# Nanobody substitutions against an acyl carrier protein

The target is an acyl carrier protein from unclassified Candidatus Accumulibacter.

Target sequence: MNELFALIAAALKLPPSAIEPGTSMKNTPAWDSLAHMELIIGIEDRYQVILDADEIADMSSVASIITQLAKRGLVDDAA

Starting nanobody, numbered sequentially along the chain: QVQLVESGGGPVEAGGSLRLSCAASGRTFSTEIMAWFRQAPGKEREFLSVLLWNLDKPSIADSVKGRFTMSRDPAKITVYLQMNGLKPEDTAVYYCAAARLSREVLRHWGSSEFDWGQGTQVTVSS

Predicted structure:
């Protein structure tokens, strides 16, 4: 889990302390299309997966990223 | 394949504005990446902006941030580049590009996986 938050922070070019489950594209100006593409590359490399288009589109918040990765058994559901 | 038709280029005075359009056709858009590039004479093609069609939150290159914005109209399957505060150094052929979202495209911007429009000339007079 901490590695995922660090990965997300790096892609968004934000400090890890700025990343929380409520962090989303709607409330984070730095989370644009290019940052999202870098995030997807990072997730695929870290977890050795290929994400499909629906998963990529659904990963619009930290909470939804956790949900999508948990569906694949790649992270523990923290909730 | 995606077919792209740019329009809206032409002469404009320094400080002026133009809106470029790029209409896309050929297949269903679900995971397309749409981008704007430009190429000035004797220079390499320069990235300007990109959006994931389903995300609709475009990225703008630092060199034009604050002056250029990108948007889309899903009903017309069209992307736009709004260019404000134009300068003579913005003179270039402007290209629209599209690619299907894939791992290769994410790692190699401007690669052969992109479909390109014909380009539209923008000429900014001093």
């Amino acid at each position: 889990m901490n590695e995922l938050f660090a990965l997300i922070a790096a892609a968004l070019k934000l400090p890890p302390s700025a990343i929380e489950p409520g962090t989303s594209m709607k409330n984070t100006p730095a989370w644009d299309s290019l940052a999202h593409m870098e995030l997807i590359i990072g997730i695929e490399d870290r977890y050795q997966v290929i994400l499909d288009a629906d998963e990529i589109a659904d990963m619009s918040s930290v909470a939804s990223i956790i949900t999508q990765l948990a569906k694949r058994g790649l992270v523990d559901d923290a909730a | 394949q995606v077919q792209l038709v740019e329009s809206g280029g032409g002469p404009v005075e320094a400080g002026g504005s133009l809106r470029l359009s790029c209409a896309a056709s050929g297949r269903t858009f679900s995971t397309e990446i749409m981008a704007w590039f430009r190429q000035a004479p004797g220079k390499e093609r320069e990235f300007l902006s990109v959006l994931l069609w389903n995300l609709d939150k475009p990225s703008i290159a630092d060199s034009v941030k604050g002056r250029f914005t990108m948007s889309r109209d899903p009903a017309k399957i069209t992307v736009y580049l709004q260019m404000n505060g134009l300068k003579p150094e913005d003179t270039a052929v402007y290209y629209c590009a599209a690619a299907r979202l894939s791992r290769e495209v994410l790692r190699h911007w401007g690669s052969s996986e992109f479909d390109w429009g014909q380009g539209t000339q923008v000429t900014v007079s001093s």

All structures and binding changes described here come from computation, and none has been checked by experiment.

## Variant 1

What does K57Q, in the nanobody's CDR2, do to the starting design?

Prediction: The substitution is predicted to be neutral. Lys57 donates hydrogen bonds to the backbone of target loop residues Met25, Thr28 and Trp31. Glutamine gives these up, but lies against Met25 and Asp32 and keeps the main-chain bonds to target Ser33, which may matter more than the lysine's charged tip. The parent sequence is unchanged.

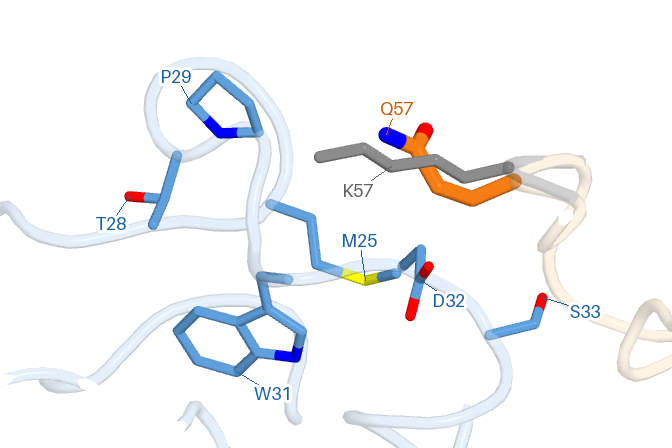
K57Q near target Met25, Thr28, Trp31, Asp32 and Ser33, with the old side chain gray, the new one orange and target residues blue. Only one of the repeated predictions is pictured each time, with dashes for its possible hydrogen bonds; the text counts only contacts that most of the models share.

## Variant 2

How does the design respond to L106H in CDR3?

Prediction: No appreciable change in binding is computed. Leu106 rests on a hydrophobic helix face formed by target Met37, Ile40 and Ile41. Histidine loses Ile40 but hydrogen bonds to target Glu44, plausibly an even trade. Leucine stays.

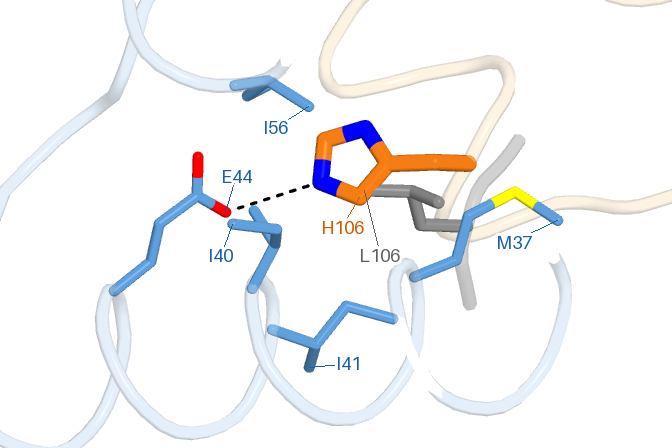
L106H with target Met37, Ile40, Ile41 and Glu44.

## Variant 3

What happens with L106F, a nonpolar ring at the same position?

Prediction: This too is predicted to be neutral. Phenylalanine keeps target Met37 and Ile41 and loses Ile40, so its added bulk reaches nothing new. It is not adopted.

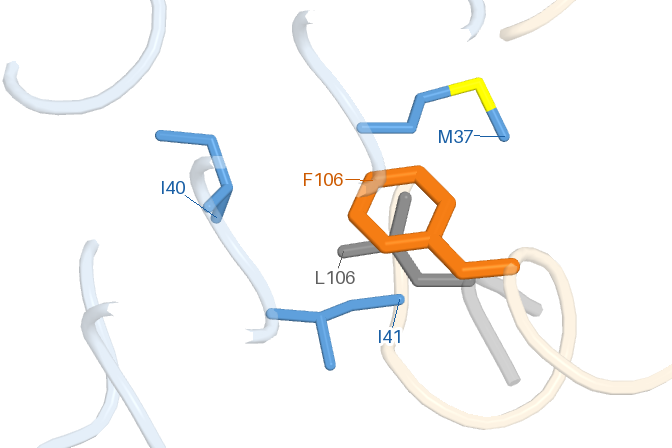
L106F beside target Met37, Ile40 and Ile41.

## Variant 4

What is the effect of removing a CDR2 side chain with L55G?

Prediction: The computed effect is neutral. Leu55 touches target Met25, Ser33 and His36, whereas glycine makes no lasting contact, and the neighboring Lys57 also lets go of target Trp31. Leucine apparently contributes little here, though it remains in the parent sequence.

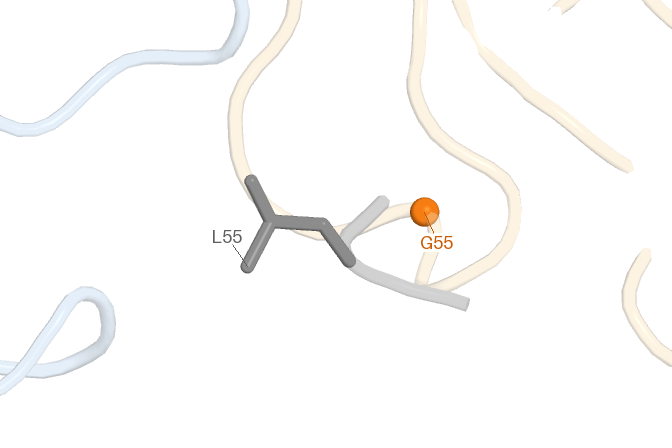
L55G, with the old binder overlaid on the new pose and no target residue near enough to draw.

## Variant 5

How do T31G in CDR1 and R107F in CDR3 fare together?

Prediction: The pair is predicted to be neutral. Thr31 loses its contact with target Ala53, Arg107 loses its salt bridge to target Asp45, and neither replacement finds a steady partner. Both interactions seem dispensable in this background. Neither substitution is kept.

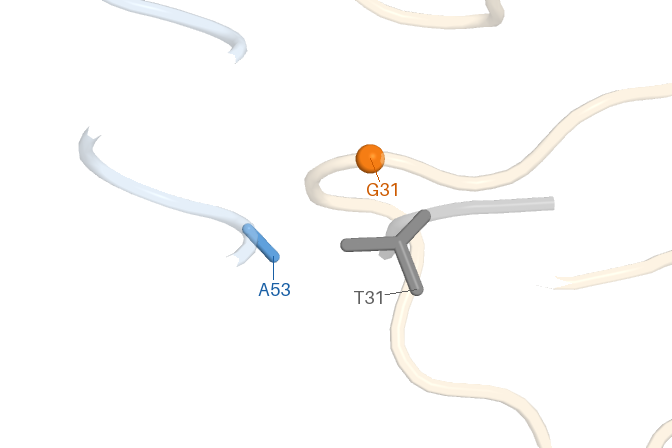
T31G next to target Ala53.

## Variant 6

What follows from L55F in CDR2?

Prediction: The substitution is computed to be favorable. Phenylalanine retains leucine's contacts with target Met25, Ser33 and His36, adds Trp31 and Asp32, and forms a main-chain hydrogen bond to Ser33. A broad ring probably covers this junction of loop and helix in a way that neither leucine nor glycine can. Phe55 enters the parent sequence.

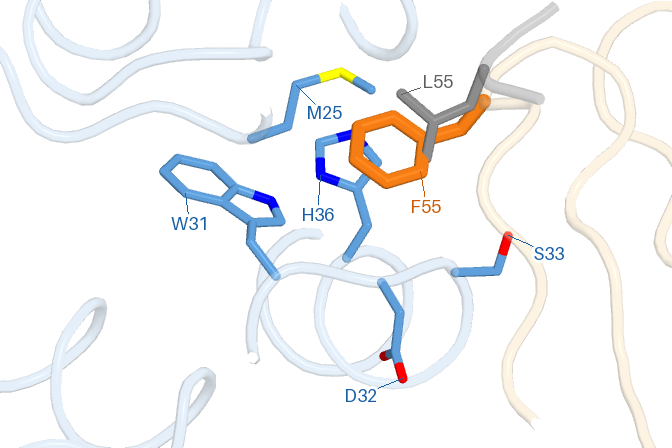
L55F among target Met25, Trp31, Asp32, Ser33 and His36.

## Variant 7

How does S59H, further along CDR2, compare with the updated parent sequence?

Prediction: It is predicted to be beneficial. Ser59 hydrogen bonds to target Asp32 and to the backbone of Leu34. Histidine gives up the backbone bond but keeps the one to Asp32, and lays its ring against both residues. The likely advantage is a side chain that offers a polar partner for the carboxylate while covering more surface. His59 is carried forward.

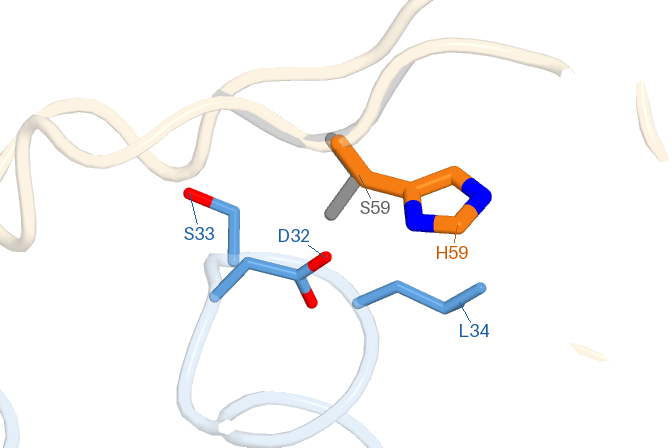
S59H with target Asp32, Ser33 and Leu34.

## Variant 8

What results from combining N54G in CDR2 with L106E in CDR3?

Prediction: The combination is computed to be unfavorable. Asn54 only grazes target Ala57, and glycine has no steady contact. Leu106 now lies against target Met37, Glu38 and Ile41; glutamate holds only Ile41 and brings a negative charge close to Glu38. Repulsion is a reasonable explanation, but the glycine may share responsibility. Both are discarded.

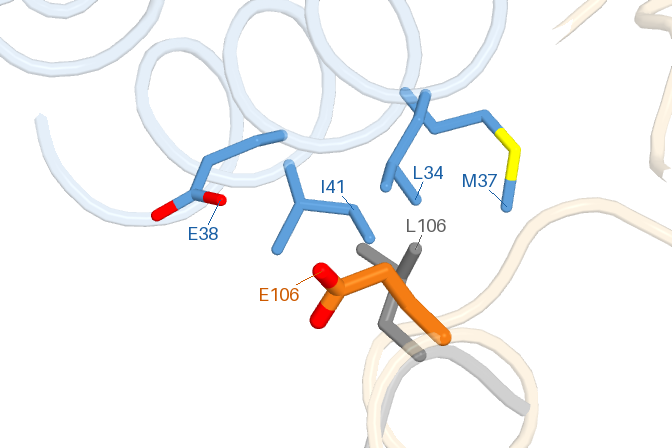
L106E near target Leu34, Met37, Glu38 and Ile41.

## Variant 9

What do N54V in CDR2 and R103K in CDR3 do as a pair?

Prediction: Together they are predicted to be beneficial. Where asparagine skims the surface, Val54 settles against target Ile56 and Ala57, a nonpolar patch suited to a small branched side chain. Arg103 is by now only loosely associated with target Ile41 and Asp45, while lysine rests its aliphatic stem on Ile41 and forms a salt bridge with Asp45. Either change could account for the gain, and both join the parent sequence.

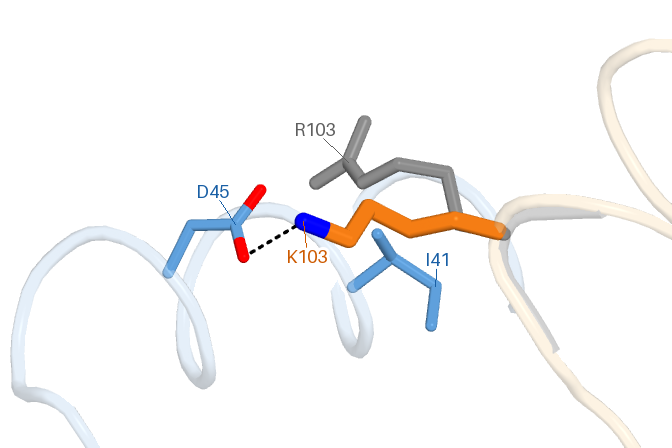
R103K beside target Ile41 and Asp45.

## Variant 10

How does the design fare with F55L and P58A, both in CDR2?

Prediction: This variant is predicted to be deleterious. Leucine keeps target Met25 and His36 but loses Trp31, Asp32 and Ser33, and nanobody Val54 slips off target Ile56. Position 58 makes only marginal contact with Asp32 and Ser33 as either residue. Loss of the ring is the likelier cause, given variant 6, although removing proline could also loosen the loop. The parent sequence stands.

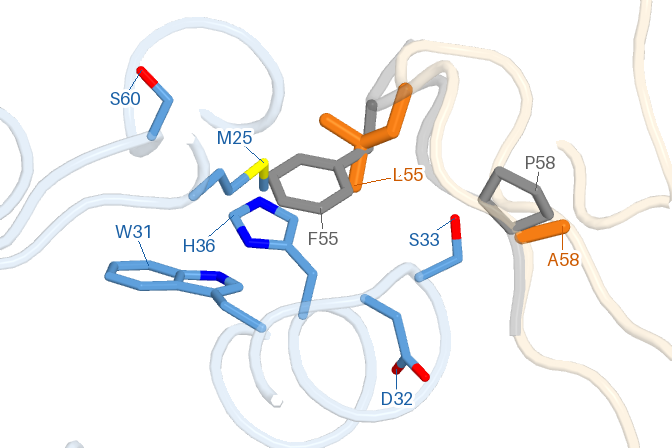
F55L and P58A with target Met25, Trp31, Asp32, Ser33, His36 and Ser60.

## Variant 11

What is the outcome of I33V in CDR1 together with H59K in CDR2?

Prediction: The pair is computed to be neutral. Valine reaches target Met37 just as isoleucine does. Lys59 lies against target Asp32 and Leu34 without histidine's hydrogen bond, which suggests that covering these residues matters more than that particular bond. Neither change is taken up.

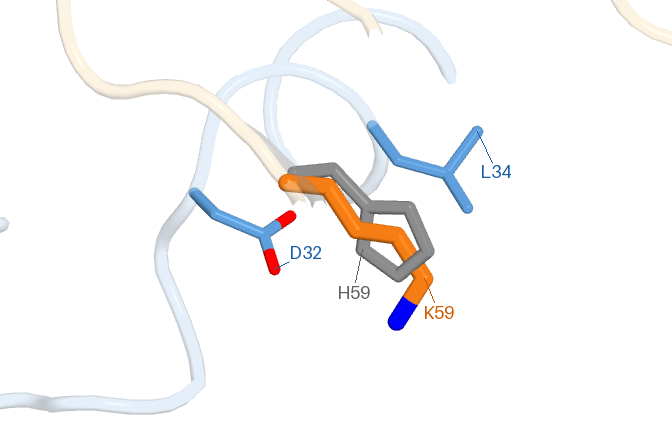
H59K against target Asp32 and Leu34.

## Variant 12

What does I33V do on its own?

Prediction: Binding is predicted to stay about the same. The shorter side chain still meets target Met37, though nanobody Leu52 loses touch with target His36. Either branched residue seems adequate, and the neutral result of variant 11 is unlikely to hide large opposing effects. Ile33 is retained.

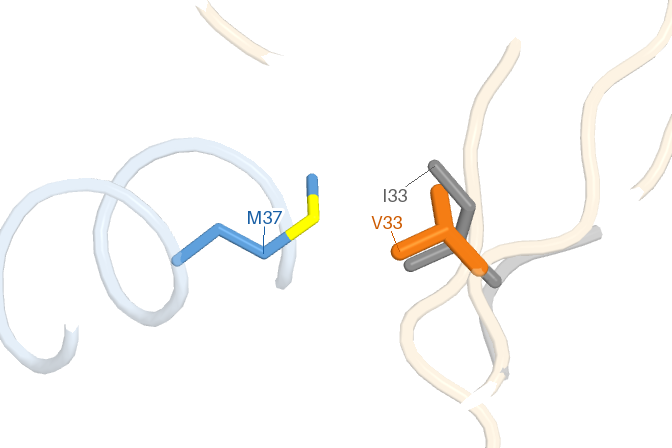
I33V next to target Met37.

## Variant 13

How does L106F in CDR3 behave in the current parent sequence?

Prediction: Here it is predicted to be strongly deleterious. Phenylalanine touches the same target residues as leucine, Met37, Glu38 and Ile41, but in CDR2, Val54 loses both target Ile56 and Ala57. The ring may shift the nanobody enough to break these contacts. That would fit the neutral result of variant 3, whose parent sequence has no Val54. Leu106 stays.

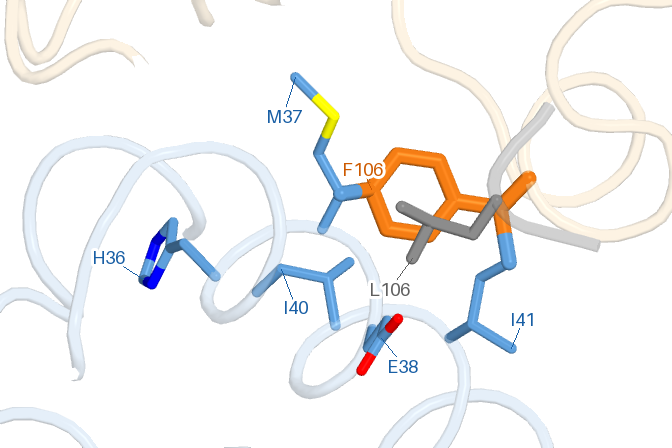
L106F with target His36, Met37, Glu38, Ile40 and Ile41, the old binder superimposed on the new pose.

## Variant 14

What comes of S30G in CDR1 combined with W109L in CDR3?

Prediction: The combination is computed to be favorable. Position 30 only brushes target Ala53 before and after, and Leu109 makes less contact with target Leu34 than tryptophan does. The contacts therefore do not explain the gain, and it cannot be assigned to either substitution. Both are carried forward.

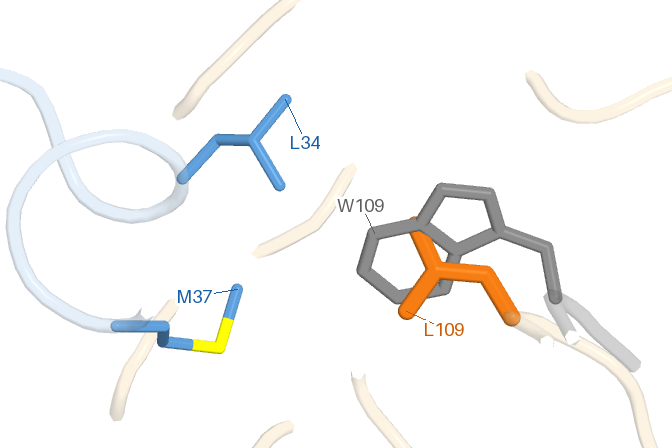
W109L near target Leu34 and Met37.

## Variant 15

What happens when F114S puts a small polar residue in place of a CDR3 ring?

Prediction: A neutral effect is predicted. Neither residue makes steady contact with the target, and the only addition elsewhere is between nanobody Leu52 and target Ser33. The parent sequence keeps Phe114.

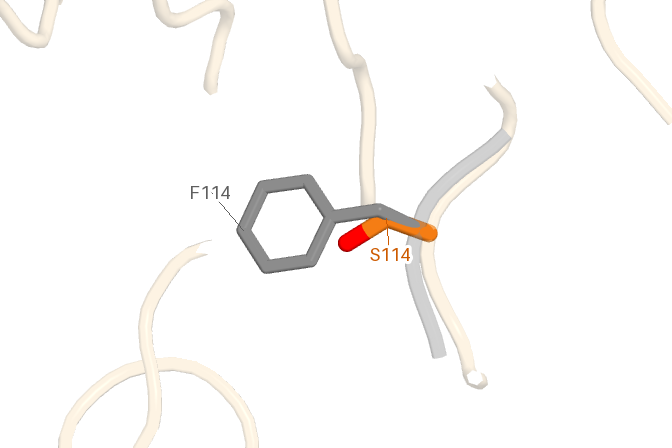
F114S, with no target residue close enough to be shown.

## Variant 16

What is the effect of A99G, near the start of CDR3?

Prediction: The substitution is predicted to be deleterious. Neither alanine nor glycine has a lasting contact with the target, so the interface offers no explanation. Glycine may make the base of CDR3 more flexible, unsettling the residues it supports. Ala99 remains.

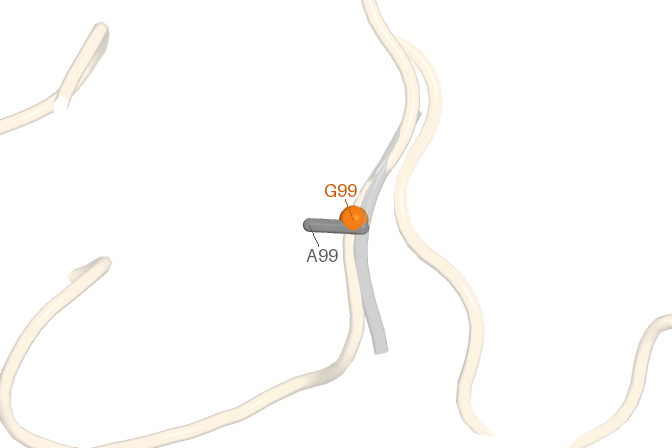
A99G, with no target residue within drawing range.

## Variant 17

How does the design respond to V54G in CDR2?

Prediction: The change is computed to be strongly unfavorable. Glycine leaves target Ile56 and Ala57 uncovered. Nearby, Phe55 loses target Trp31, and Lys57 loses its nonpolar contact with Met25 while gaining a hydrogen bond to the Pro29 backbone. This single substitution isolates the value of Val54, which appears both to cover its patch and to steady CDR2. Valine is kept.

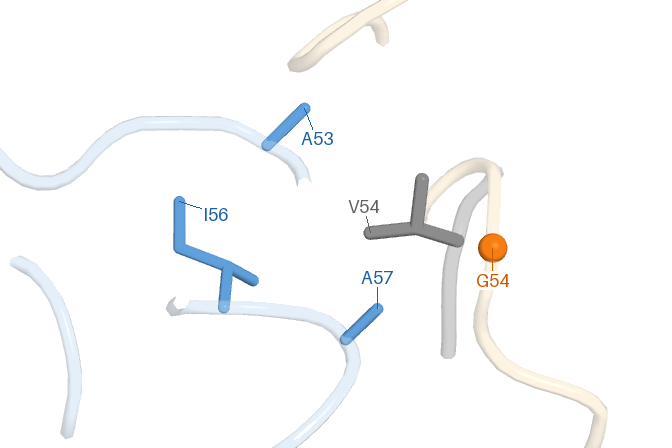
V54G beside target Ala53, Ile56 and Ala57.

## Variant 18

What results from placing two aromatic residues in CDR2, V54W and K57Y?

Prediction: The pair is predicted to be strongly deleterious. Trp54 makes no steady contact, probably because it is too large for valine's place against target Ile56 and Ala57. Tyr57 touches target Met25 and Lys26 and keeps the main-chain bonds to Ser33, but loses lysine's hydrogen bonds to the loop. Phe55 also moves off target Trp31 and Asp32 and picks up Ala57 and Ser60. Variant 17 suggests that losing valine could suffice, leaving tyrosine's share unknown. Neither is adopted.

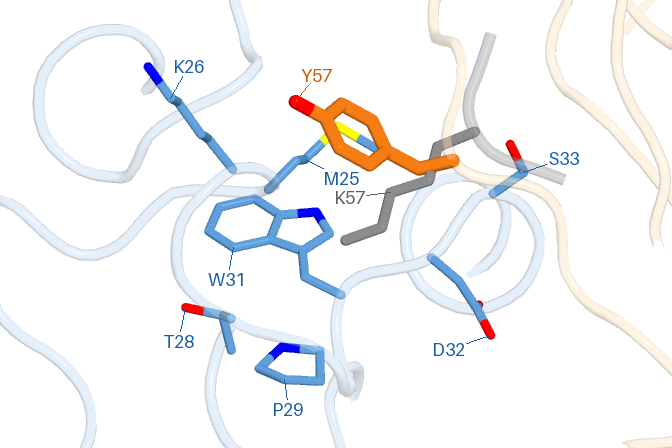
K57Y with target Met25, Lys26, Thr28, Trp31, Asp32 and Ser33.

## Variant 19

What does S102F in CDR3 do?

Prediction: It is computed to be unfavorable. Ser102 makes only glancing contact with target Ile41, while phenylalanine reaches Met37 and Ile40, and nanobody Thr31 parts from target Ala53. Leu101 already covers Met37 and Ile40 in the parent sequence, so the ring may crowd an occupied surface. Ser102 stays.

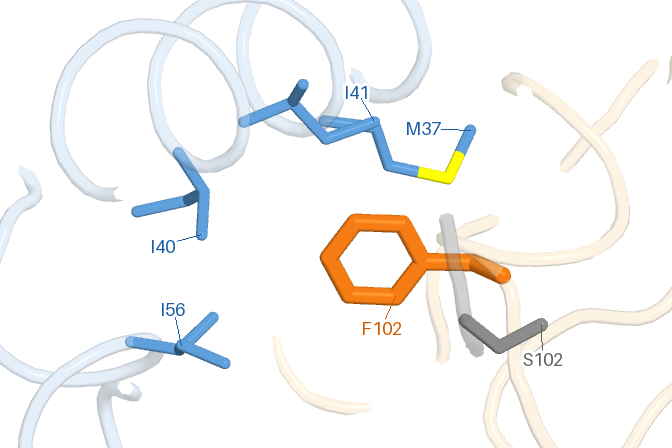
S102F near target Met37, Ile40, Ile41 and Ile56, with the old binder laid over the new pose.

## The best design and what the target wants

The best design is variant 14, which carries S30G, N54V, L55F, S59H, R103K and W109L. It is predicted to bind far better than the starting nanobody, and its interface is modelled with confidence.

Final sequence: QVQLVESGGGPVEAGGSLRLSCAASGRTFGTEIMAWFRQAPGKEREFLSVLLWVFDKPHIADSVKGRFTMSRDPAKITVYLQMNGLKPEDTAVYYCAAARLSKEVLRHLGSSEFDWGQGTQVTVSS

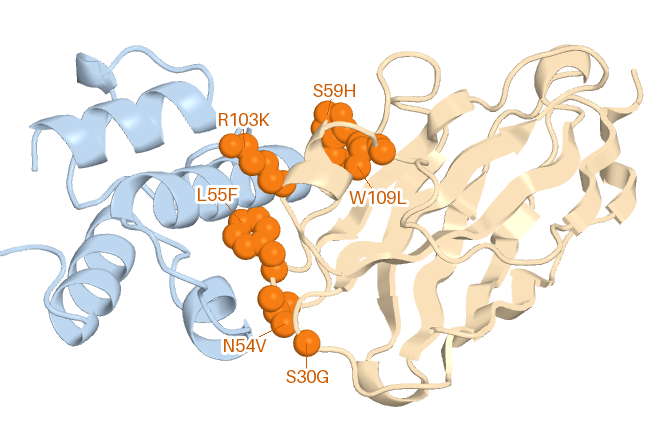
The final complex, with the target pale blue, the nanobody pale orange and side chains that differ from the start as orange spheres.

The predictions favor a binder whose CDR2 grips the target where the loop from Met25 to Asp32 meets the helix beginning at Ser33. Binder position 55 does best with an aromatic ring spanning target Met25, Trp31 and His36, and position 54 with a compact hydrophobic side chain on target Ile56 and Ala57. Position 59 prefers a residue large enough to cover target Asp32 and Leu34, such as histidine or lysine. Leu52 and Lys57 hydrogen bond to target Ser33 through their main chains, and glutamine is tolerated at 57 in the starting background.

On the helix face of target Met37, Ile40 and Ile41, the models favor aliphatic side chains, supplied by binder Ile33, Val50, Leu52, Leu101 and Leu106. Lys103 complements the acidic edge at target Asp45, though its contribution is not isolated.

The predictions argue against glycine at binder positions 54 and 99, and against phenylalanine at 102 or, in the improved interface, at 106. Tryptophan at 54 and an acidic residue facing target Glu38 also look best avoided, though each is seen only alongside another substitution.